Designing a minibinder against RimM

The target is ribosome maturation factor RimM from Cryomorphaceae, possibly a single domain of it.

Target sequence: MIISKDNCFQLGYISKTQGFKGGLIAFFDVDDTRKYAKLGHILVELNGVLTPFFLETVNLKDKNFVHLKIEGVDNQDAANELAGNDIYLPLEDLPKLKDDAYYLHDLIGMTVIDATQGEVGIVEKVLDYNNNPLLQVMQNTDEILIPLIDNFVKQVDKKAKTIHIDVPEDLLDINKA

Starting binder: VPPPTPEEIERDREWARLFARILREKYPGLLRLYGPRRQARAIDEVVELANRELQERRARRRQ

Folding the sequences together gives this model.
């Protein structure tokens, strides 16, 4: 199958080989390399043709450089064939890579942290009334309803179990008095 | 998806302030006092009231 560049974006390029067991150093020309830490494949431009390769490891380093190990690229000669080439990903992968992607049910139990107020509480429920999802957040015995508007959600960190928001203070003091 | 403009951010923040005020005024203690069906209807009403008031404020600014 020939993969057209019209359906891809350029991720960056392979800078050089590393070691004698097929390791590579690439540059990811992106805003946030952390979104690519679990990347399973890349497209390498070889003689004007985008060729898919599966990744064994991706190790993020400083300044958007990454160490790659590619399946089947096990020595320096094989790695040299790839060095200097541009790398791409399909455009259809953009939503998976751009988002702090989450399902609403994954938010239950997370700690809510506001940019101004700090720690707000723990998500008890997600309430989805007519496509208006809201977080029910418990601060001790107080209950807070926070509408899930895209502009309010700054980051969802599944590993830390935190959701970072930036909302008007008025939302956070509904039950305070 | 492009980042939101400053105007879009402020619109959403204005809406949220309206939502919070209306909820506090009409349904204090909503989650403690109402069962799930009445909570749903109350929240739907507050959302619609916030939407309407925001639209009216924006319409006045355009005049």
């Amino acid at each position: 199958m020939i993969i057209s560049k019209d359906n891809c974006f350029q991720l960056g390029y392979i800078s050089k080989t590393q070691g004698f067991k097929g390791g590579l150093i690439a540059f990811f020309d992106v805003d946030d390399t952390r979104k690519y830490a679990k990347l399973g494949h890349i497209l390498v431009e070889l003689n004007g043709v985008l060729t898919p390769f599966f990744l064994e490891t991706v190790n993020l380093k400083d300044k958007n450089f990454v160490h790659l190990k590619i399946e089947g690229v096990d020595n320096q000669d094989a790695a040299n064939e790839l060095a200097g080439n541009d790398i791409y990903l399909p455009l259809e992968d953009l939503p998976k890579l751009k988002d702090d992607a989450y399902y609403l049910h994954d938010l239950i139990g997370m700690t809510v942290i506001d940019a101004t107020q700090g720690e707000v509480g723990i998500v008890e429920k997600v309430l989805d009334y007519n496509n208006n999802p809201l977080l029910q957040v418990m601060q001790n015995t107080d209950e807070i309803l926070i509408p899930l508007i895209d502009n309010f959600v700054k980051q969802v960190d599944k590993k830390a179990k935190t959701i970072h928001i930036d909302v008007p203070e008025d939302l956070l003091d509904i039950n305070k008095a | 998806v492009p980042p939101p403009t400053p105007e879009e951010i402020e619109r959403d923040r204005e809406w949220a302030r309206l939502f919070a005020r209306i909820l506090r005024e009409k349904y204090p203690g909503l989650l403690r006092l109402y069962g799930p069906r009445r909570q749903a209807r109350a929240i739907d009403e507050v959302v619609e009231l916030a939407n309407r008031e925001l639209q009216e404020r924006r319409a006045r600014r355009r005049q």

All structures and binding outcomes here are computed predictions rather than measurements.

The first mutant is F19→L, in the binder's first helix, where the ring rests against target L134 and P147. Predicted binding is sharply reduced, and the model cannot place the binder reliably. Leucine is also hydrophobic, but probably too small to cover this patch.

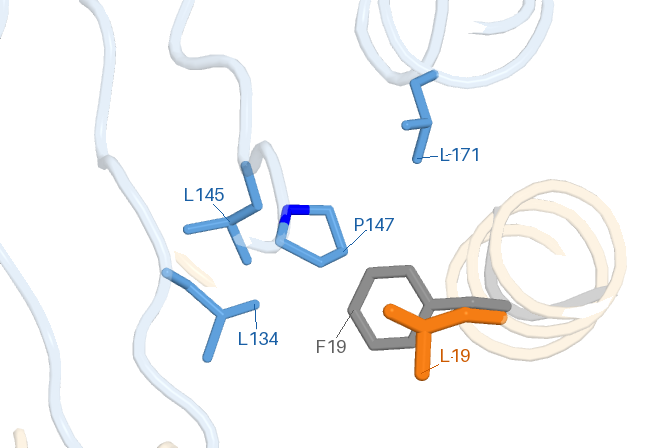
F19→L overlaid on the starting pose near target L134 and P147, with the old side chain gray, the new one orange and target residues blue. These views use one predicted model apiece and draw its polar contacts as dashes; only those that persist from model to model count as bonds in the text.

The starting design remains the incumbent, the best so far. Next comes A20→L, replacing a methyl group that touches target D170 and L171. Predicted binding is essentially unchanged. L20 contacts target L145 and L171, and the pose shifts: binder R17 gains a salt bridge to target D170, while binder D12, W15 and A16 lose some packing. Gains and losses may cancel, and the substitution is not kept.

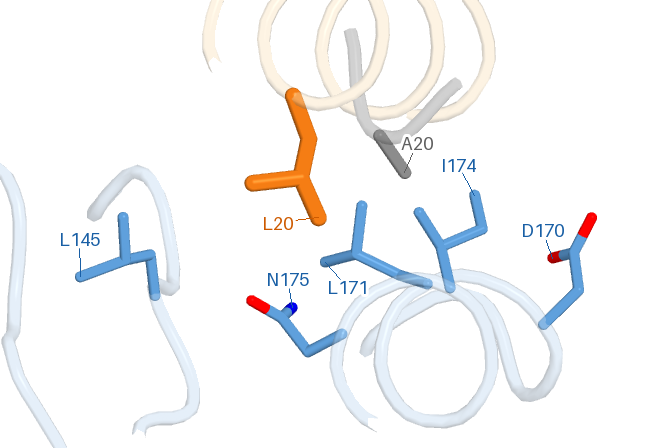
A20→L beside target L145, D170 and L171.

Now combine D12→Y, F19→N and A40→M. Binder D12 hydrogen-bonds to target N151 and touches I149 and F152; F19 covers its hydrophobic patch; and A40, in the second helix, meets target Y129. The mutant is far less likely to bind, by the model. No dependable pose emerges. Polar asparagine seems ill suited to position 19, but any of the substitutions could contribute.

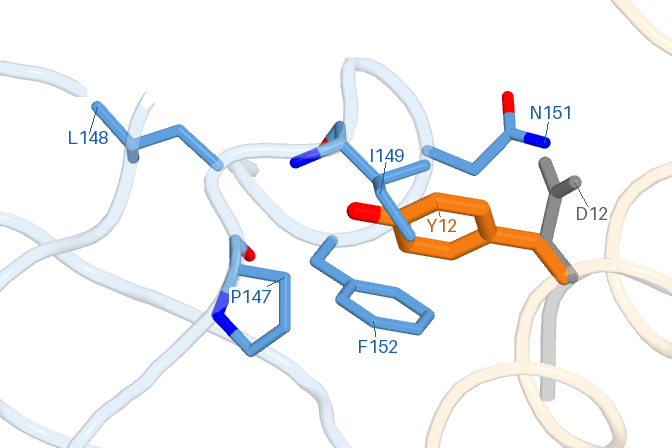
D12→Y overlaid on the incumbent's pose near target I149, N151 and F152.

The next mutant carries A16→W, F19→W and D44→L. Binder A16 nestles against target F152, P168 and L171, F19 lies on L134 and P147, and D44 hydrogen-bonds to target N130. The modelled interaction gets much weaker, leaving the pose uncertain. The tryptophans may crowd the interface, and leucine cannot make the aspartate's hydrogen bond.

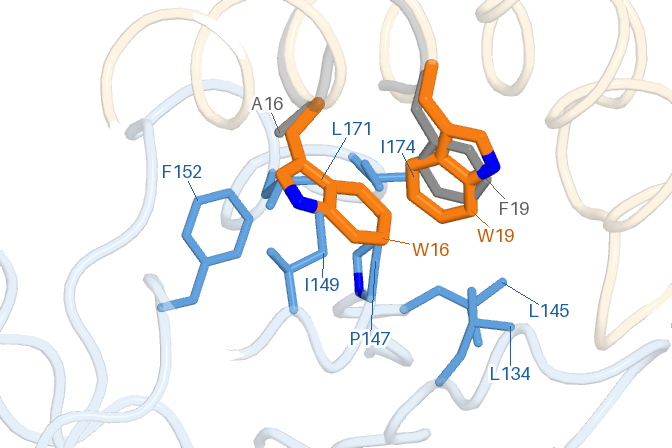
A16→W and F19→W overlaid on the incumbent's pose near target L134, P147, F152 and L171.

Consider V1→I, R17→Y and A40→L. Binder V1 has no lasting contact, R17 lies along target P168 and D170, and A40 touches Y129. Together these are expected to reduce affinity greatly. With no trustworthy pose, we cannot separate the loss of positive charge near D170 from the added bulk near Y129.

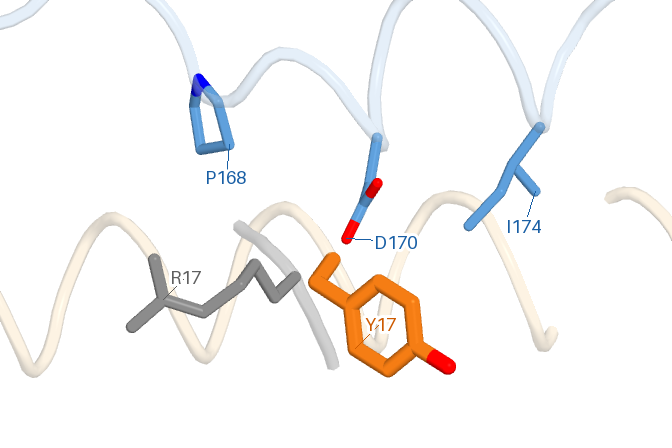
R17→Y near target P168 and D170.

D12→R alone reverses the charge of the binder residue that bonds to target N151. Predicted affinity is much lower, and the binder finds no settled position. Aspartate's short, hydrogen-bond-accepting side chain probably suits this spot in a way that long, positive arginine cannot.

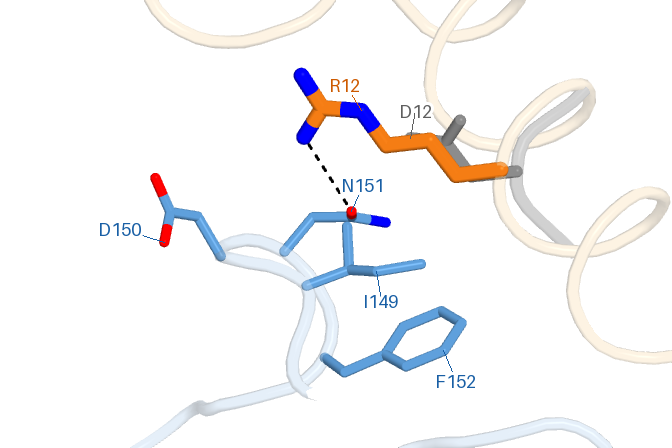
D12→R near target I149, N151 and F152.

R13→A trims an arginine that forms a salt bridge with target D166, hydrogen-bonds to its backbone and leans on P168. Predicted binding is severely reduced, with no reliable placement. Alanine presumably reaches too little of this surface, although the mutant cannot tell us whether charge or size matters more.

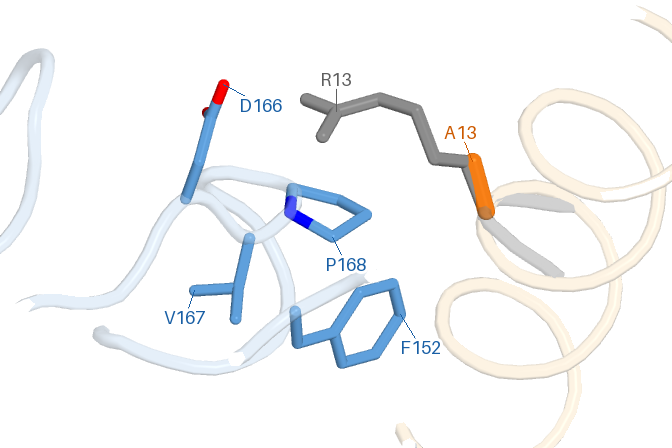
R13→A overlaid on the incumbent's pose near target D166, V167 and P168.

Take D12→A, A20→V and R24→Q together. Binder D12 bonds to target N151, A20 touches D170 and L171, and R24 hydrogen-bonds to the backbone of D170. The modelled interaction gets far weaker and the pose is unresolved. Since position 20 tolerates leucine, the missing aspartate is a reasonable suspect, though it is not isolated here.

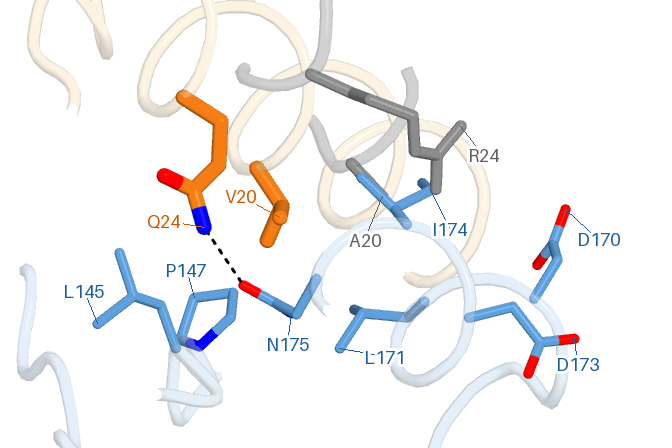
A20→V and R24→Q near target D170, L171 and D173.

F19→L returns with G29→N and I43→V. Binder F19 meets target L134 and P147, loop residue G29 has no stable contact, and I43 rests on target Y129. This mutant is much less likely to bind, by the model, which cannot dock it convincingly. F19→L alone does the same, so we learn little about its companions.

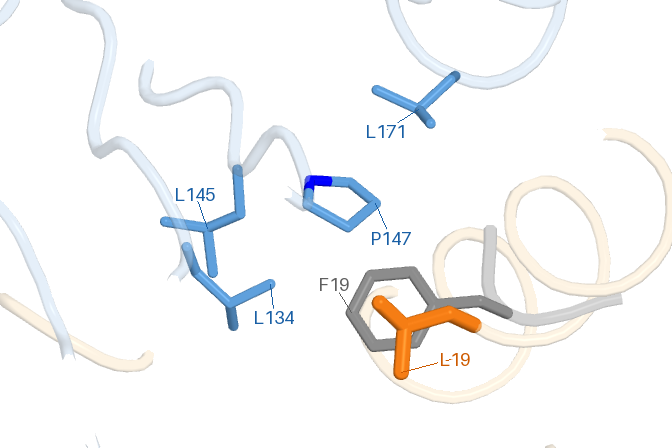
F19→L near target L134, L145 and P147.

Another combination is F19→Y, L23→M and I43→V. Beside the F19 patch, binder L23 touches target L145, while I43 meets Y129. Predicted affinity is far lower, again without a credible pose. Tyrosine's hydroxyl may be unwelcome among hydrophobic neighbours, but the other substitutions also alter packing.

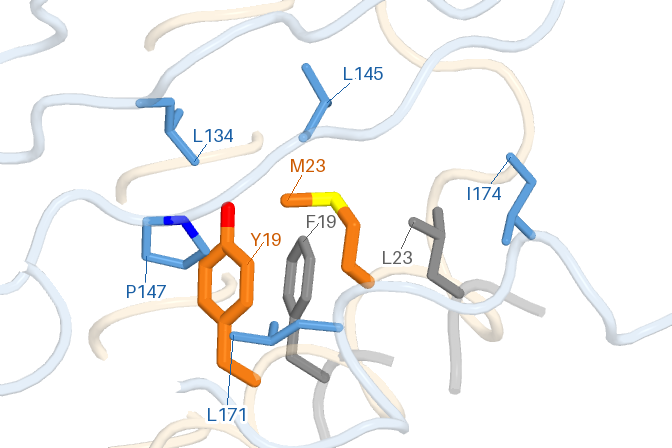
F19→Y and L23→M near target L134, L145 and P147.

Next are E8→D, D12→M and R24→M. Binder E8 grazes target N151, D12 bonds to it, and R24 bonds to the backbone of D170. The combination is expected to reduce affinity steeply, and its placement is uncertain. Methionine replaces neither hydrogen bond well, which may explain the loss.

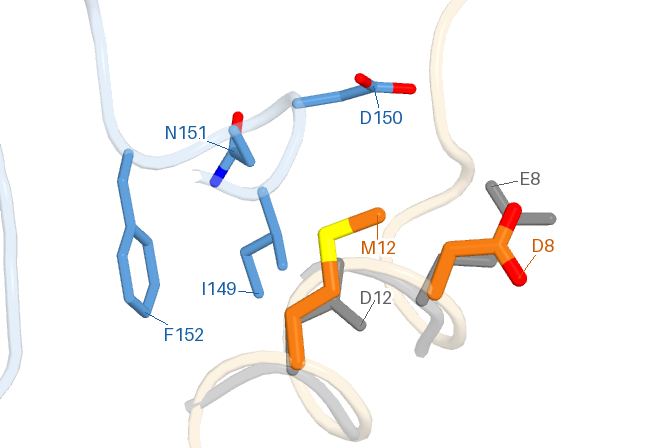
D12→M and E8→D near target I149, N151 and F152.

A16→G removes the methyl group facing target F152, P168 and L171. Predicted binding is improved, and this mutant becomes the incumbent. G16 only brushes those residues, but binder R13 gains a hydrogen bond to the backbone of target V167, and D12 trades packing against F152 for packing against N151. Glycine usually destabilizes a helix; here it may let the helix settle more snugly against the target.

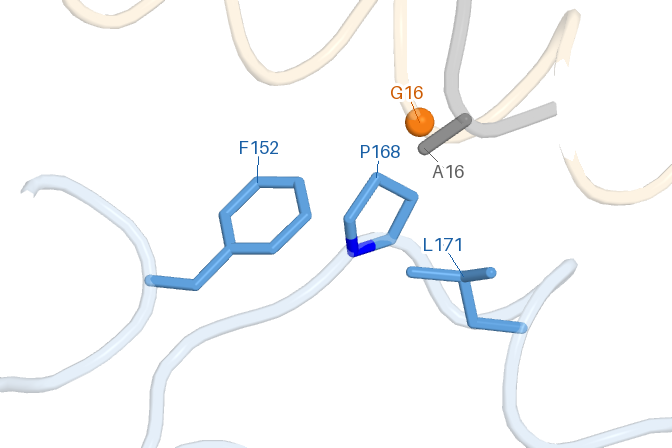
A16→G facing target F152, P168 and L171.

On this new background, R24→A removes the side chain bonded to the backbone of target D170. Predicted affinity is about the same. A24 makes no persistent contact, and binder L23 loses touch with target L145. These contacts apparently add little at this stage, and the incumbent keeps R24.

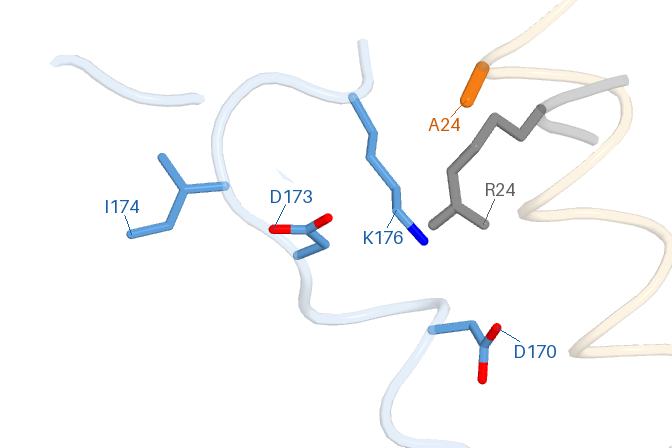
R24→A near target D170 and D173.

Now try W15→F, L30→N and V47→I. Binder W15 lies on target P147 and I149, L30 in the loop between the helices skims L145, and V47 touches N132. The modelled interaction gets stronger, and all three are carried forward. F15 and I47 keep their predecessors' partners, while N30 hydrogen-bonds to the backbone of target T141 and E143. Binder L31 gives up packing on Q136 and E143 for a backbone hydrogen bond to E143, R32 reaches target M138, and R24 forms a salt bridge with target D173. A better anchored loop is a plausible cause, but no single substitution can claim the gain.

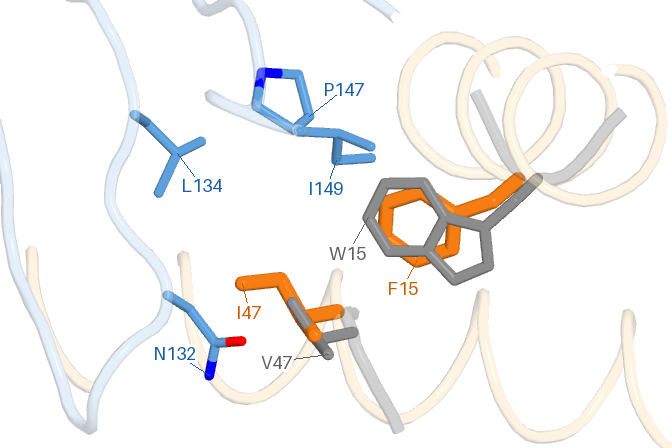
W15→F and V47→I near target P147, I149 and N132.

L33→E changes a binder loop residue with no regular target contact. It is expected to enhance affinity, and joins the incumbent. E33 makes no steady contact either, so the contacts do not explain the result.

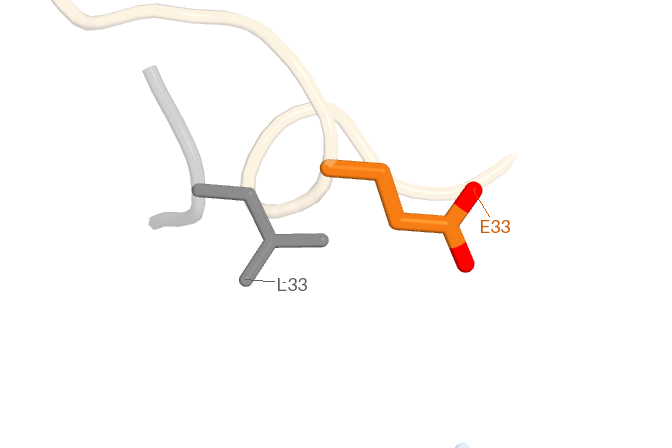
L33→E, with no target residue close enough to draw.

R13→W replaces the arginine that now bonds to the backbone of target D166 and V167 and pairs with the charge of D166. Predicted binding is effectively unchanged, so R13 stays. W13 loses the polar bonds but spreads across D166, V167 and P168. Compared with alanine on the earlier background, this suggests that broad packing can substitute for arginine's bonds.

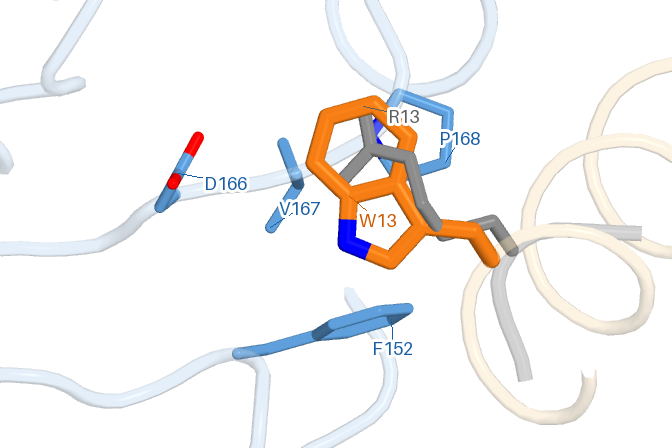
R13→W against target D166, V167 and P168.

Consider D12→Y, R17→A and E48→N. Binder D12 bonds to target N151, R17 lies along P168 and D170, and E48 forms a salt bridge with target K21. Predicted affinity is much lower. Y12 touches I149 and N151 without the hydrogen bond, A17 hardly reaches its neighbours, N48 loses the salt bridge, and binder F15 slips off target P147. The losses may add up.

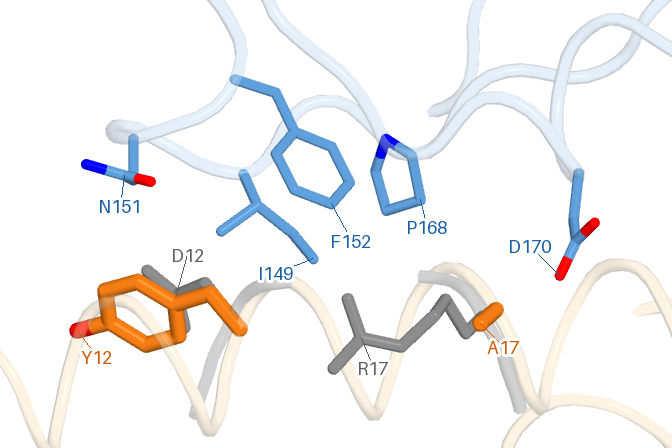
D12→Y and R17→A near target I149, N151, P168 and D170.

Then come R17→E, R24→A and L31→F. Binder R17 touches target P168 and D170, R24 engages D170 and D173, and the backbone of L31 bonds to E143. The mutant is less likely to bind, by the model, and is set aside. F31 keeps its backbone bond and gains contact with target L145, but E17 brings negative charge near D170 and A24 loses contact. The binder loop also loses hydrogen bonds to target N175 and T141. Charge repulsion and a looser loop are both plausible causes.

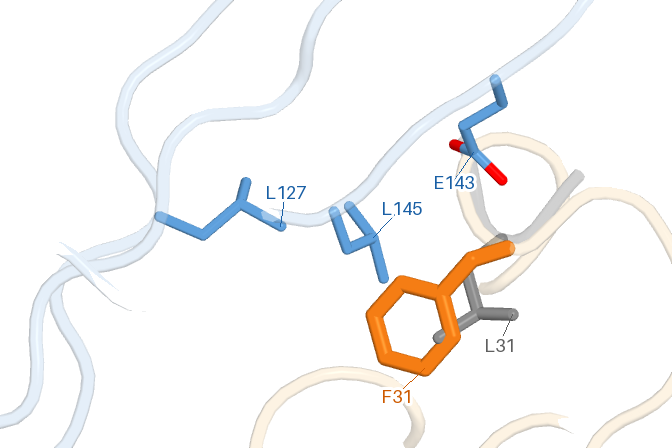
L31→F near target L127, E143 and L145.

The best design overall is therefore the incumbent carrying W15→F, A16→G, L30→N, L33→E and V47→I. Its predicted affinity is far higher than the start's, and its interface is modelled with confidence.

Final binder: VPPPTPEEIERDREFGRLFARILREKYPGNLREYGPRRQARAIDEVIELANRELQERRARRRQ

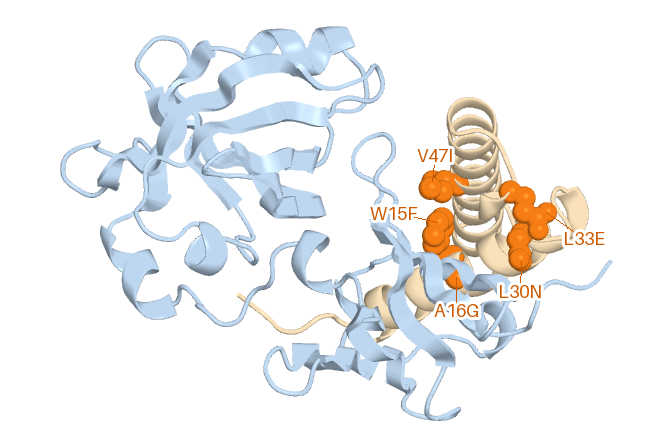
The final complex, with the target pale blue, the binder pale orange and side chains that differ from the start as orange spheres.

What does RimM want? In the binder's first helix, the predictions favor phenylalanine at 19 against target L134, P147 and L171, and aspartate at 12 beside target N151. Every mutant altering either is predicted to bind far less well, though only F19→L and D12→R isolate the effect. They also favor glycine at 16 and a large side chain, arginine or tryptophan, at 13 over target D166 to P168. Position 15 accepts either aromatic tried, and position 20 accepts alanine or leucine.

Beyond that helix, the favored design has asparagine at 30 in a loop hydrogen-bonded to target T141, E143 and N175, and glutamate at 33. Its second helix offers hydrophobic side chains at 40, 43 and 47 around target Y129 and N132, and acidic ones at 44 and 48 toward target K21, though none of these is tested alone. The predictions argue against shrinking 13 or 19 and replacing D12, and, more tentatively, against bulk at 16 or negative charge at 17 beside target D170.